# Fitting a nanobody to ferredoxin

How does a protein grip a surface where charged and nonpolar groups lie side by side? This site on ferredoxin mixes aspartates, histidines and glutamines with prolines and alanines, and a nanobody that covers it must compensate for any polar groups it takes away from water. All structures and changes in binding described here are computed, and none is measured.

Target sequence: MTYVIAQPCVDVKDKACVDECPVDCIYEGPRDLYINPDECVDCGACEPVCPVEAIFYEDDLPEDWAWYKDAAVDFFNQVGNAGGAQAHGPYDHDHPQVAALPPQGQ

Starting nanobody: QVQLVESGGGLVQAGGSLRLSCAASGFEYPIEAMAWFRRAPGKEREFVAAILIKEDLLFYTDSVKGRFTISRDHAKNTVSLQMNSLRPEDTAVYYCAAIMYGKDSSYGRPETYWGQGTRVTVSA

Structure prediction before any mutation:
Amino acid sequence: MTYVIAQPCVDVKDKACVDECPVDCIYEGPRDLYINPDECVDCGACEPVCPVEAIFYEDDLPEDWAWYKDAAVDFFNQVGNAGGAQAHGPYDHDHPQVAALPPQGQ
Amino acid sequence: QVQLVESGGGLVQAGGSLRLSCAASGFEYPIEAMAWFRRAPGKEREFVAAILIKEDLLFYTDSVKGRFTISRDHAKNTVSLQMNSLRPEDTAVYYCAAIMYGKDSSYGRPETYWGQGTRVTVSA
Repeated sequence: MTYVIAQPCVDVKDKACVDECPVDCIYEGPRDLYINPDECVDCGACEPVCPVEAIFYEDDLPEDWAWYKDAAVDFFNQVGNAGGAQAHGPYDHDHPQVAALPPQGQ
Repeated sequence: QVQLVESGGGLVQAGGSLRLSCAASGFEYPIEAMAWFRRAPGKEREFVAAILIKEDLLFYTDSVKGRFTISRDHAKNTVSLQMNSLRPEDTAVYYCAAIMYGKDSSYGRPETYWGQGTRVTVSA
């Protein structure tokens, strides 16, 4: 089980959640942030600090945004588990489904 | 000037195969990813498959894993989607997308260019 960052984060990336993650499993791409499901320990500390309410426990994720969980799984299956977001730094790409979204926050 | 041209759509029986192709031209900067999306009648456009060009990483939506294969020709900015074991629920218009950062990539957002689509119909 994991927490998932969904569409309200896209083109916002407030990053308050990054500071709250005790295992440092919240990674940055150009348009979005990604929680690594393999590293997440289900503490929930990231969810209440998000100012745009973008973070959901997996079972609470709205159906229209369910694909964000699959995208995070897919992303980290392809790039591997870095074991720490701050040391790794930002990725220079997003998951292609996120990258293709229209501009958000218009 | 910027063009994406899809081809290879058509009518096929369930269990059959089709190969879609997408040729990209008129891009002044490297394409970051090429992707396939589809829109079934009455539904929203959904992600199917993509390749990240620089990283050479492949992505697939779960419903097509093991049946569809994305591949590309490095020299031509051409991407193909081999679709095997087709099902009626794969019926859709398939769109090629090219995702790239433009000259002003300091915006932090890629630009996405879309083709006109090619129709795939899978009959029961």

Numbering runs sequentially along each chain, without an antibody scheme. Each variant is made from, and compared with, the best design so far, called the parent sequence.

## The CDR2 and CDR3 loops

The binder's Leu58 makes a backbone hydrogen bond to target Gln78, while Phe59 rests against target Asp74, Gln78, His95 and Pro96. Is arginine in place of Leu58, with glutamine in place of Phe59, neutral for binding?

Prediction: No, it is strongly detrimental. No reliable binding arrangement emerges. Losing the aromatic ring is a plausible cause, though the new charge may contribute.

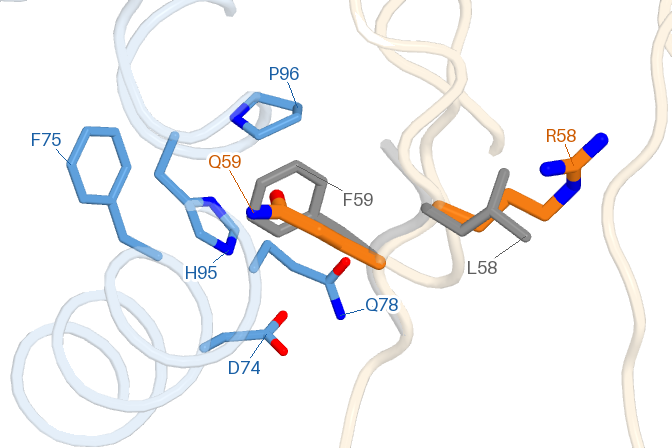
Gln59 and Arg58 overlaid on the parent's pose near target Gln78 and Pro96, with old side chains gray, new ones orange and target residues blue. Each close-up shows one of several predicted models, with close polar atoms joined by dashes; a bond that most other predictions lack is treated as absent in the text.

Binder Leu52 contacts target His93 and Pro96, and Thr112 meets target Ala100. Does threonine in place of Leu52, with leucine in place of Thr112, make binding worse?

Prediction: Yes, far worse. The nanobody cannot be placed with confidence. Threonine may offer too little nonpolar surface, or leucine may fit poorly.

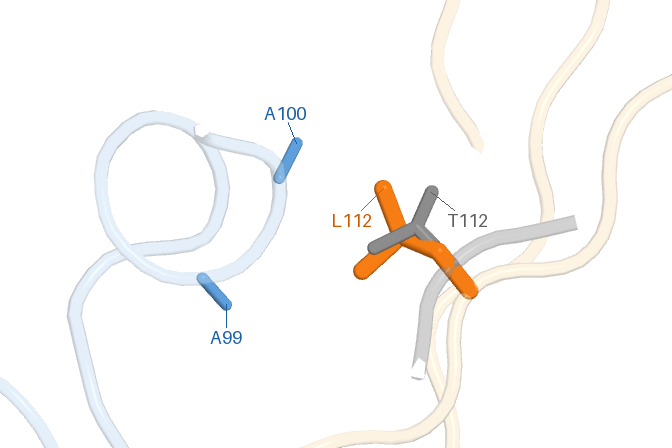
Leucine in place of Thr112, beside target Ala99 and Ala100.

Binder Leu57 lies against target Gln78, as Thr112 does against target Ala100. How does a variant fare with threonine in place of Leu57 and tyrosine in place of Thr112?

Prediction: Much worse. Its position is uncertain, so lost packing and added bulk both remain possible causes.

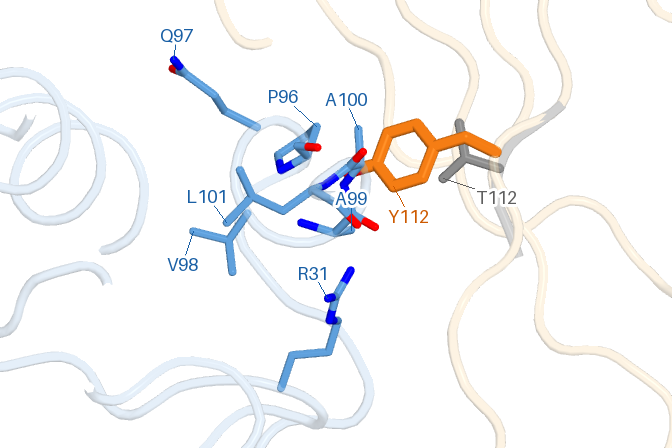
Tyrosine in place of Thr112, overlaid on the parent's pose near target Ala99 and Ala100.

Consider histidine in place of Phe59, which covers target His95 and Pro96, and tryptophan in place of Thr112, next to target Ala100. Is this pair neutral?

Prediction: No, it is very harmful. No convincing complex appears. Histidine keeps a ring but may be too polar, and tryptophan may be too large.

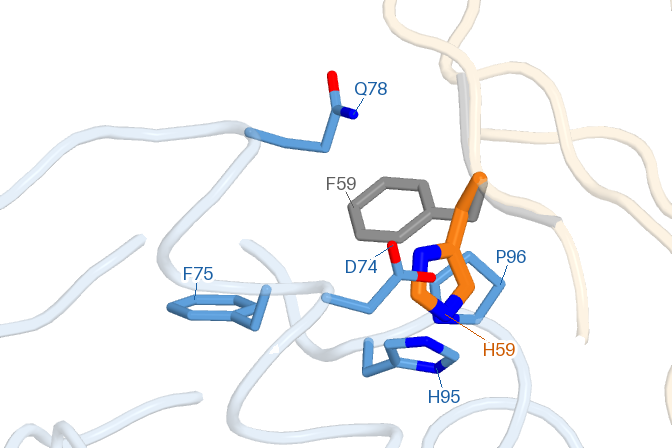
Histidine in place of Phe59, overlaid on the parent's pose near target His95 and Pro96.

Binder Glu55 hydrogen-bonds to target His93 but sits near the like charge of Asp92. Binder Ile99 covers target Ala99 and Ala100. Is binding worse with asparagine in place of Glu55 and leucine in place of Ile99?

Prediction: Yes, by a wide margin. The binding geometry is unresolved. Any relief from repulsion is perhaps outweighed by altered packing or hydrogen bonding.

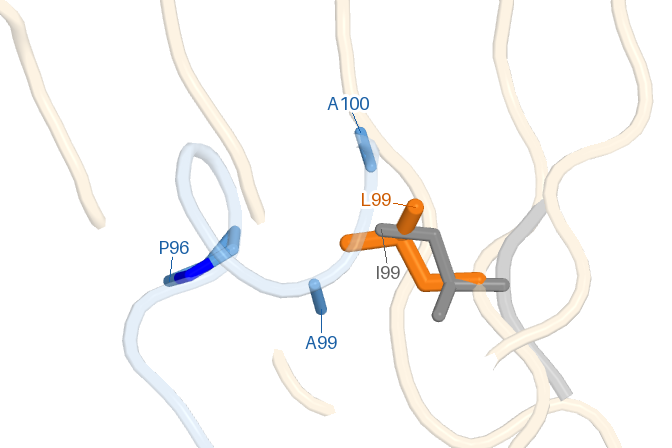
Leucine in place of Ile99, overlaid on the parent's pose near target Pro96, Ala99 and Ala100.

Binder Arg109 forms a salt bridge with target Asp11. How does glycine in place of Arg109 fare, together with serine in place of Glu55, the partner of target His93?

Prediction: Far worse. There is no dependable pose. Both replacements shorten contacting side chains, and glycine may also loosen CDR3.

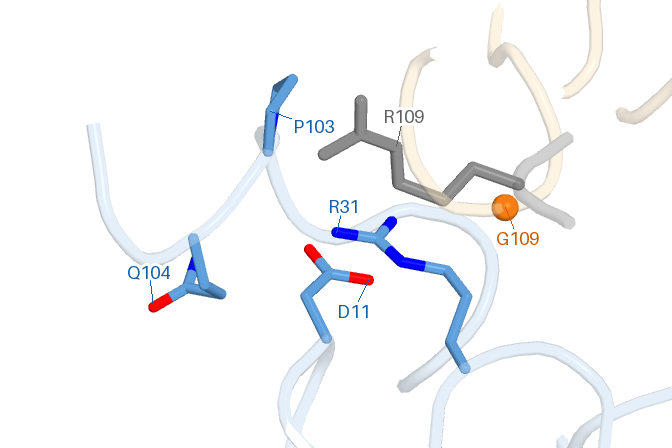
Glycine in place of Arg109, overlaid on the parent's pose near target Asp11 and Arg31.

## Around the target's Pro30 and Pro96

Binder Gly108 has no steady contact, while Leu52 touches target His93 and Pro96. Is isoleucine in place of Leu52, with tryptophan in place of Gly108, neutral?

Prediction: No, it is beneficial, and this becomes the parent sequence. Ile52 keeps the same partners, Trp108 reaches target Pro30, and binder Tyr101 gains a hydrogen bond to target Asp94. These gains may outweigh the loss of Glu55's contact with target His93 and of Arg109's salt bridge.

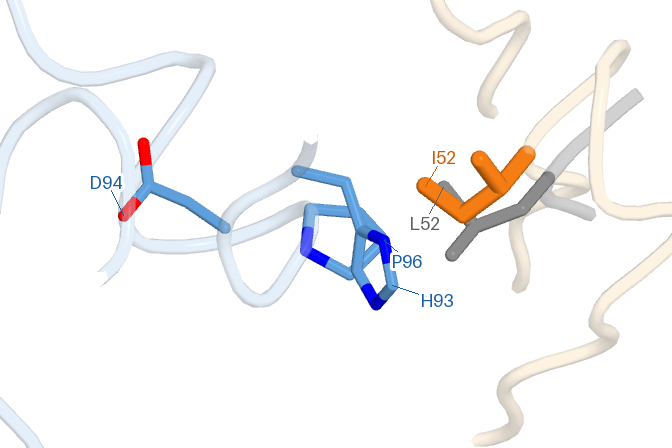
Isoleucine in place of Leu52, with target His93, Asp94 and Pro96.

Besides that new bond, binder Tyr101 leans on target Pro30 and Arg31. Leu58 keeps its backbone bond to target Gln78, and Thr112 grazes target Ala99 and Ala100. Is binding worse with alanine in place of Leu58 and valine in place of both Tyr101 and Thr112?

Prediction: Yes, much worse. No trustworthy arrangement is found. Losing Tyr101 is a reasonable suspect, since valine has neither its reach nor its hydroxyl.

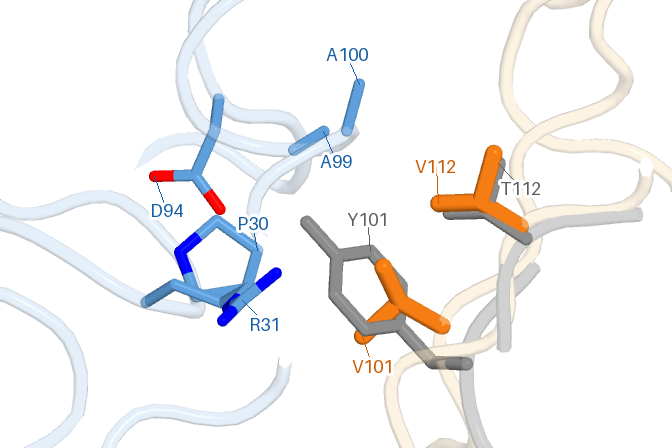
Valine in place of Tyr101 and Thr112, with target Pro30, Asp94 and Ala100.

What becomes of a variant with leucine in place of Phe59, over target His95 and Pro96, and asparagine in place of Tyr101, against target Pro30 and Asp94?

Prediction: It fares far worse. Its placement is unreliable, possibly because two broad aromatic surfaces disappear together.

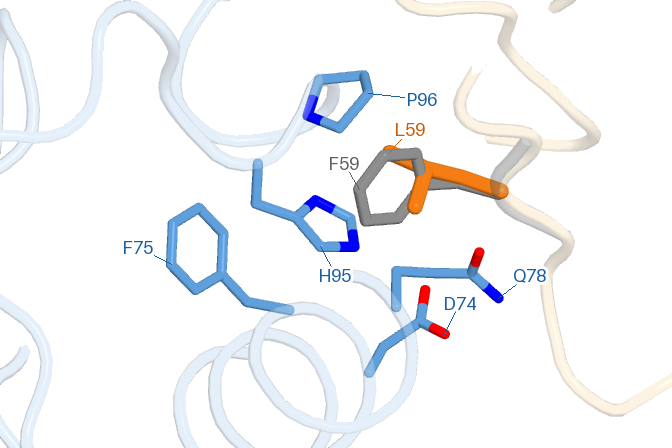
Leucine in place of Phe59, overlaid on the parent's pose near target Gln78, His95 and Pro96.

In CDR1, Glu32 only brushes target Asp92 and His93. Is arginine in place of Glu32 neutral when paired with tyrosine in place of Phe59, the ring against target Gln78 and Pro96?

Prediction: No, it is detrimental. The nanobody sits differently, with Arg32 on target Ala100 and Pro102, and Tyr59 on target His93 and Ala99. The shift obscures each replacement's effect.

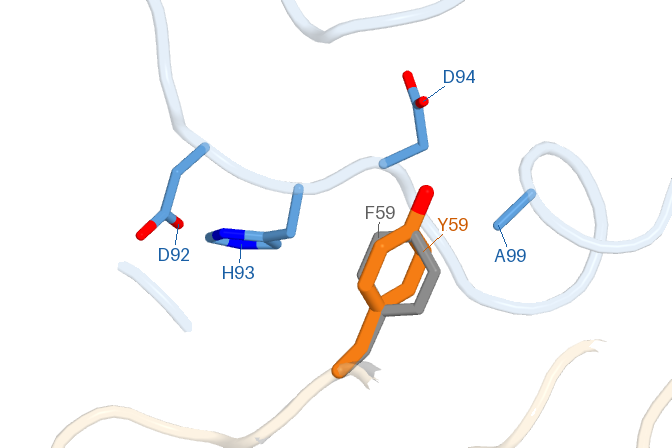
Tyrosine in place of Phe59 near target His93 and Ala99, with the parent overlaid on the variant's pose.

Binder Ala33 has no stable partner, Trp108 rests on target Pro30, and Thr112 skims target Ala99 and Ala100. How does isoleucine in place of Ala33 fare, with valine in place of both Trp108 and Thr112?

Prediction: Better, and all three are carried forward. Ile33 reaches target Pro96, Val108 still meets Pro30, and Val112 settles against Ala100. Closer nonpolar packing is the likely reason, though no single replacement can claim the gain.

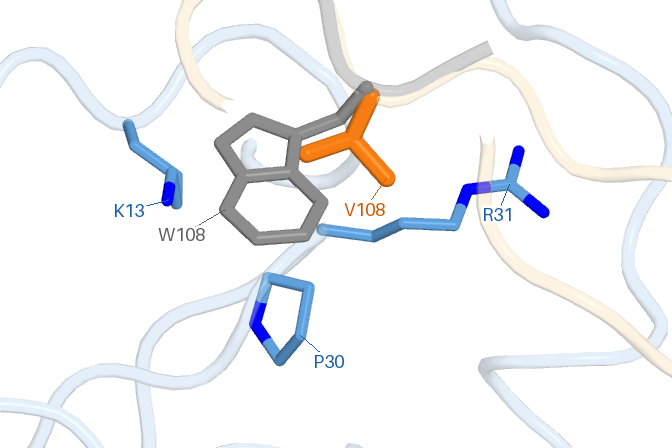
Valine in place of Trp108, with target Lys13, Pro30 and Arg31.

Binder Ile52 now touches target His93, and Val112 touches target Ala100. Does threonine in place of Ile52, with phenylalanine in place of Val112, weaken binding?

Prediction: Yes, greatly. Thr52 makes no lasting contact, while Phe112 lies across target Ala99 and Ala100. The ring apparently cannot repay the lost packing, or carries a cost of its own.

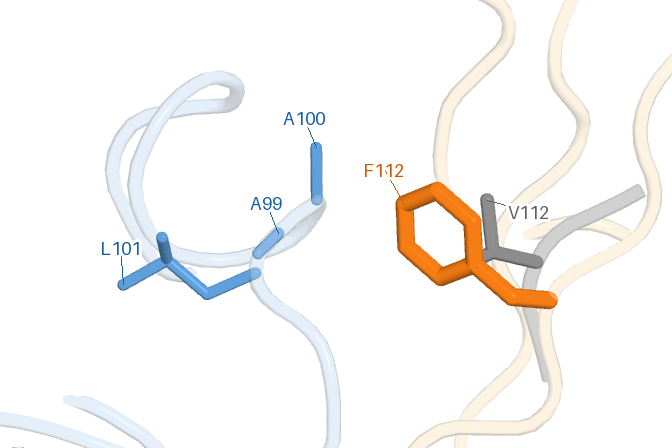
Phenylalanine in place of Val112, with target Ala99, Ala100 and Leu101.

## The rim and the Gln78 patch

Binder Glu32 just reaches target Asp92, and Lys103 has no regular contact. Is aspartate in place of Glu32, with tyrosine in place of Lys103, neutral?

Prediction: No, it helps, giving a new parent sequence. Asp32 has no steady partner, and Tyr103 only grazes target Pro30. Such light contacts do not explain the improvement.

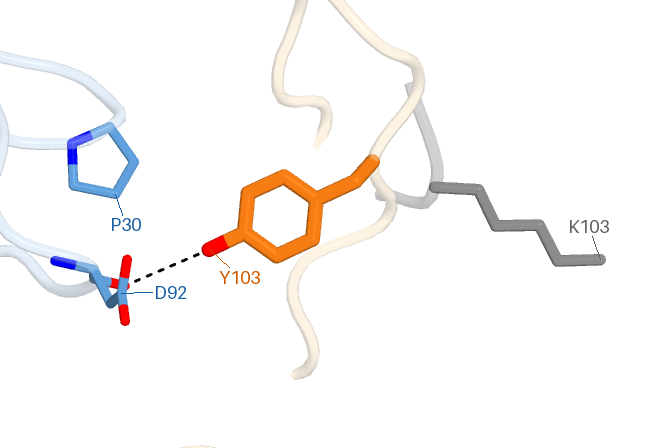
Tyrosine in place of Lys103, with target Pro30 and Asp92.

Binder Ile33 meets target Pro96, Leu57 brushes target Gln78, Val79 and His93, and Phe59's patch now includes target Phe75. Is binding worse with valine in place of Ile33, aspartate in place of Leu57 and tyrosine in place of Phe59?

Prediction: Yes, far worse. Tyr59 and Glu55 gain hydrogen bonds to target His93, and Asp57 contacts target Gln78, but Val33 hardly reaches Pro96. Looser packing and the cost of burying polar groups may outweigh the new bonds.

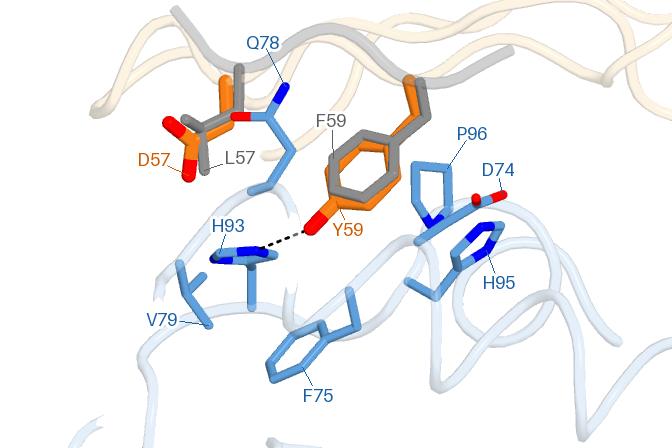
Tyrosine in place of Phe59 and aspartate in place of Leu57, near target Gln78, His93 and Pro96.

Binder Ile33 and Phe59 both touch target Pro96. How does valine in place of Ile33 fare alongside tryptophan in place of Phe59?

Prediction: Much worse. Val33 loses steady contact. Trp59 hydrogen-bonds to target Asp74 and some packing appears elsewhere, but binder Lys65 loses its salt bridge to Asp74, and Tyr101 its bond to the backbone of target Asp94. The larger ring may disturb the surrounding fit.

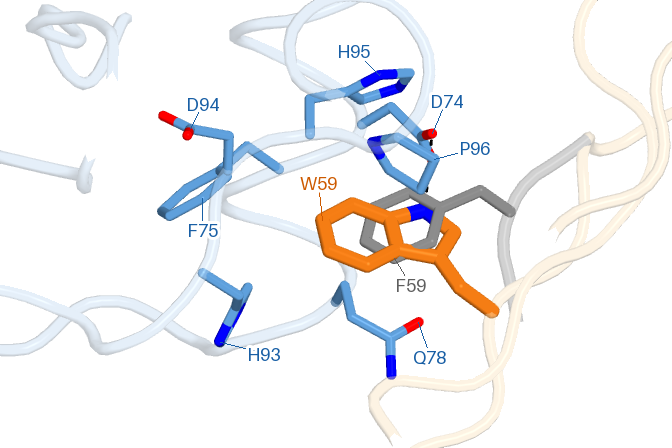
Tryptophan in place of Phe59, near target Asp74, Phe75 and Pro96.

Take asparagine in place of Phe59, on that same patch, and tryptophan in place of Val108, on target Pro30. Is binding unchanged?

Prediction: No, it suffers greatly. No credible pose emerges. Since an earlier parent accommodates Trp108, suspicion falls mainly on losing Phe59.

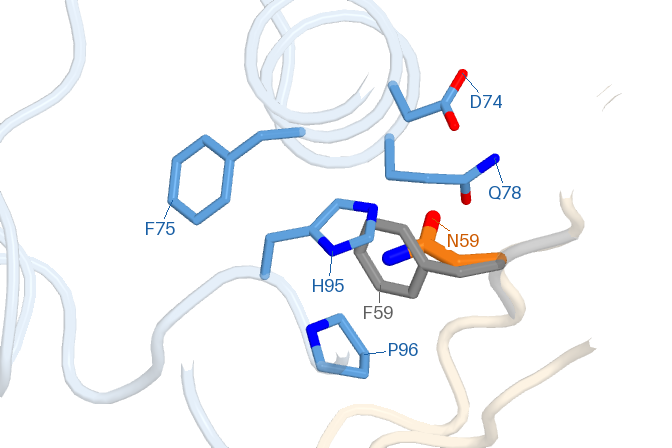
Asparagine in place of Phe59, overlaid on the parent's pose near target Phe75, Gln78 and Pro96.

## CDR3 beside the target's Arg31

Binder Pro110 lies against target Arg31 and Ile33 against target Pro96, while Tyr107 has no consistent contact. Is binding worse with leucine in place of Ile33, phenylalanine in place of Tyr107 and glutamate in place of Pro110?

Prediction: Yes, far worse. Leu33 retains its contact, Phe107 stays unengaged, and Glu110 forms a salt bridge with target Arg31. Binder Lys65 loses its bridge to target Asp74, although repulsion around binder Asp62 also eases. These exchanges do not readily explain so large a loss.

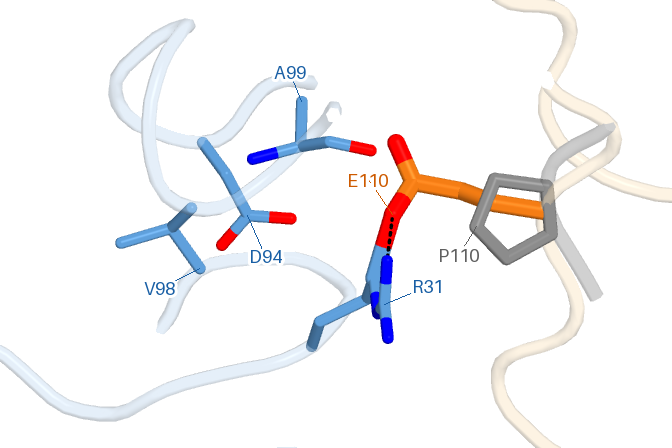
Glutamate in place of Pro110, near target Arg31, Asp94 and Ala99.

Binder Arg109 now lacks a steady partner, while Pro110 still meets target Arg31. How does glycine in place of Arg109 fare, with valine in place of Pro110?

Prediction: About equally, so the parent sequence stays. Val110 touches target Arg31, Gly109 makes no steady contact, and Val108 leaves target Pro30. Arg109 appears dispensable in this setting.

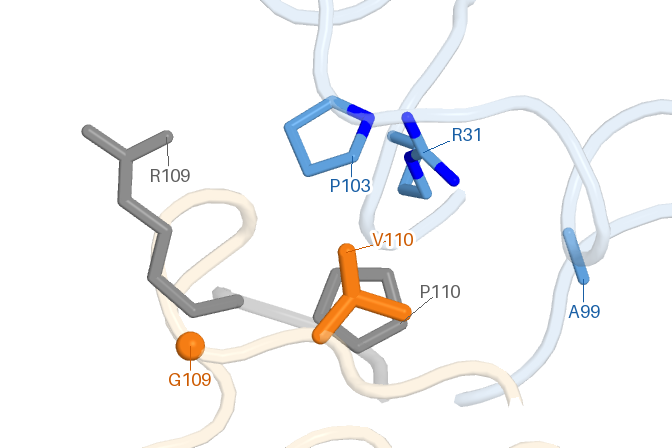
Valine in place of Pro110 and glycine in place of Arg109, with target Arg31, Ala99 and Pro103.

## The whole interface

The best design differs from the start by carrying Asp32, Ile33, Ile52, Tyr103, Val108 and Val112. Its predicted binding is far better, with moderate confidence in the modelled interface.

Final nanobody: QVQLVESGGGLVQAGGSLRLSCAASGFEYPIDIMAWFRRAPGKEREFVAAIIIKEDLLFYTDSVKGRFTISRDHAKNTVSLQMNSLRPEDTAVYYCAAIMYGYDSSYVRPEVYWGQGTRVTVSA

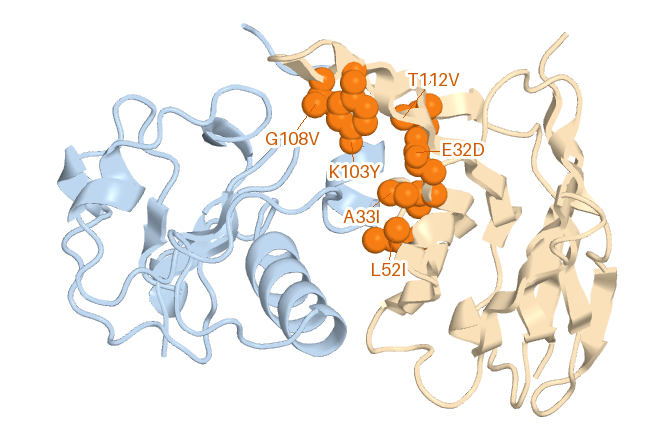
The final complex, with ferredoxin pale blue, the nanobody pale orange and side chains that differ from the start as orange spheres.

What does this target want? The predictions favor closely fitted nonpolar side chains. Binder Ile33, Ile52 and Phe59, with Phe47 and Ala50, surround target Pro96, while binder Phe37, Ile99 and Val112 cover target Ala100. Tyr101 combines a ring against target Pro30 with hydrogen bonding to Asp94, and position 108 accepts valine or tryptophan. Polar support comes from Leu58's backbone bond to target Gln78 and Lys65's salt bridge to target Asp74.

The predictions disfavor replacing the binder's Phe59 or Tyr101, shortening Ile33, or putting threonine at 52 or a large side chain at 112. Each warning is an inference, because no replacement is tested alone. They also suggest keeping the existing fit intact, since a new hydrogen bond or salt bridge can accompany much poorer predicted binding.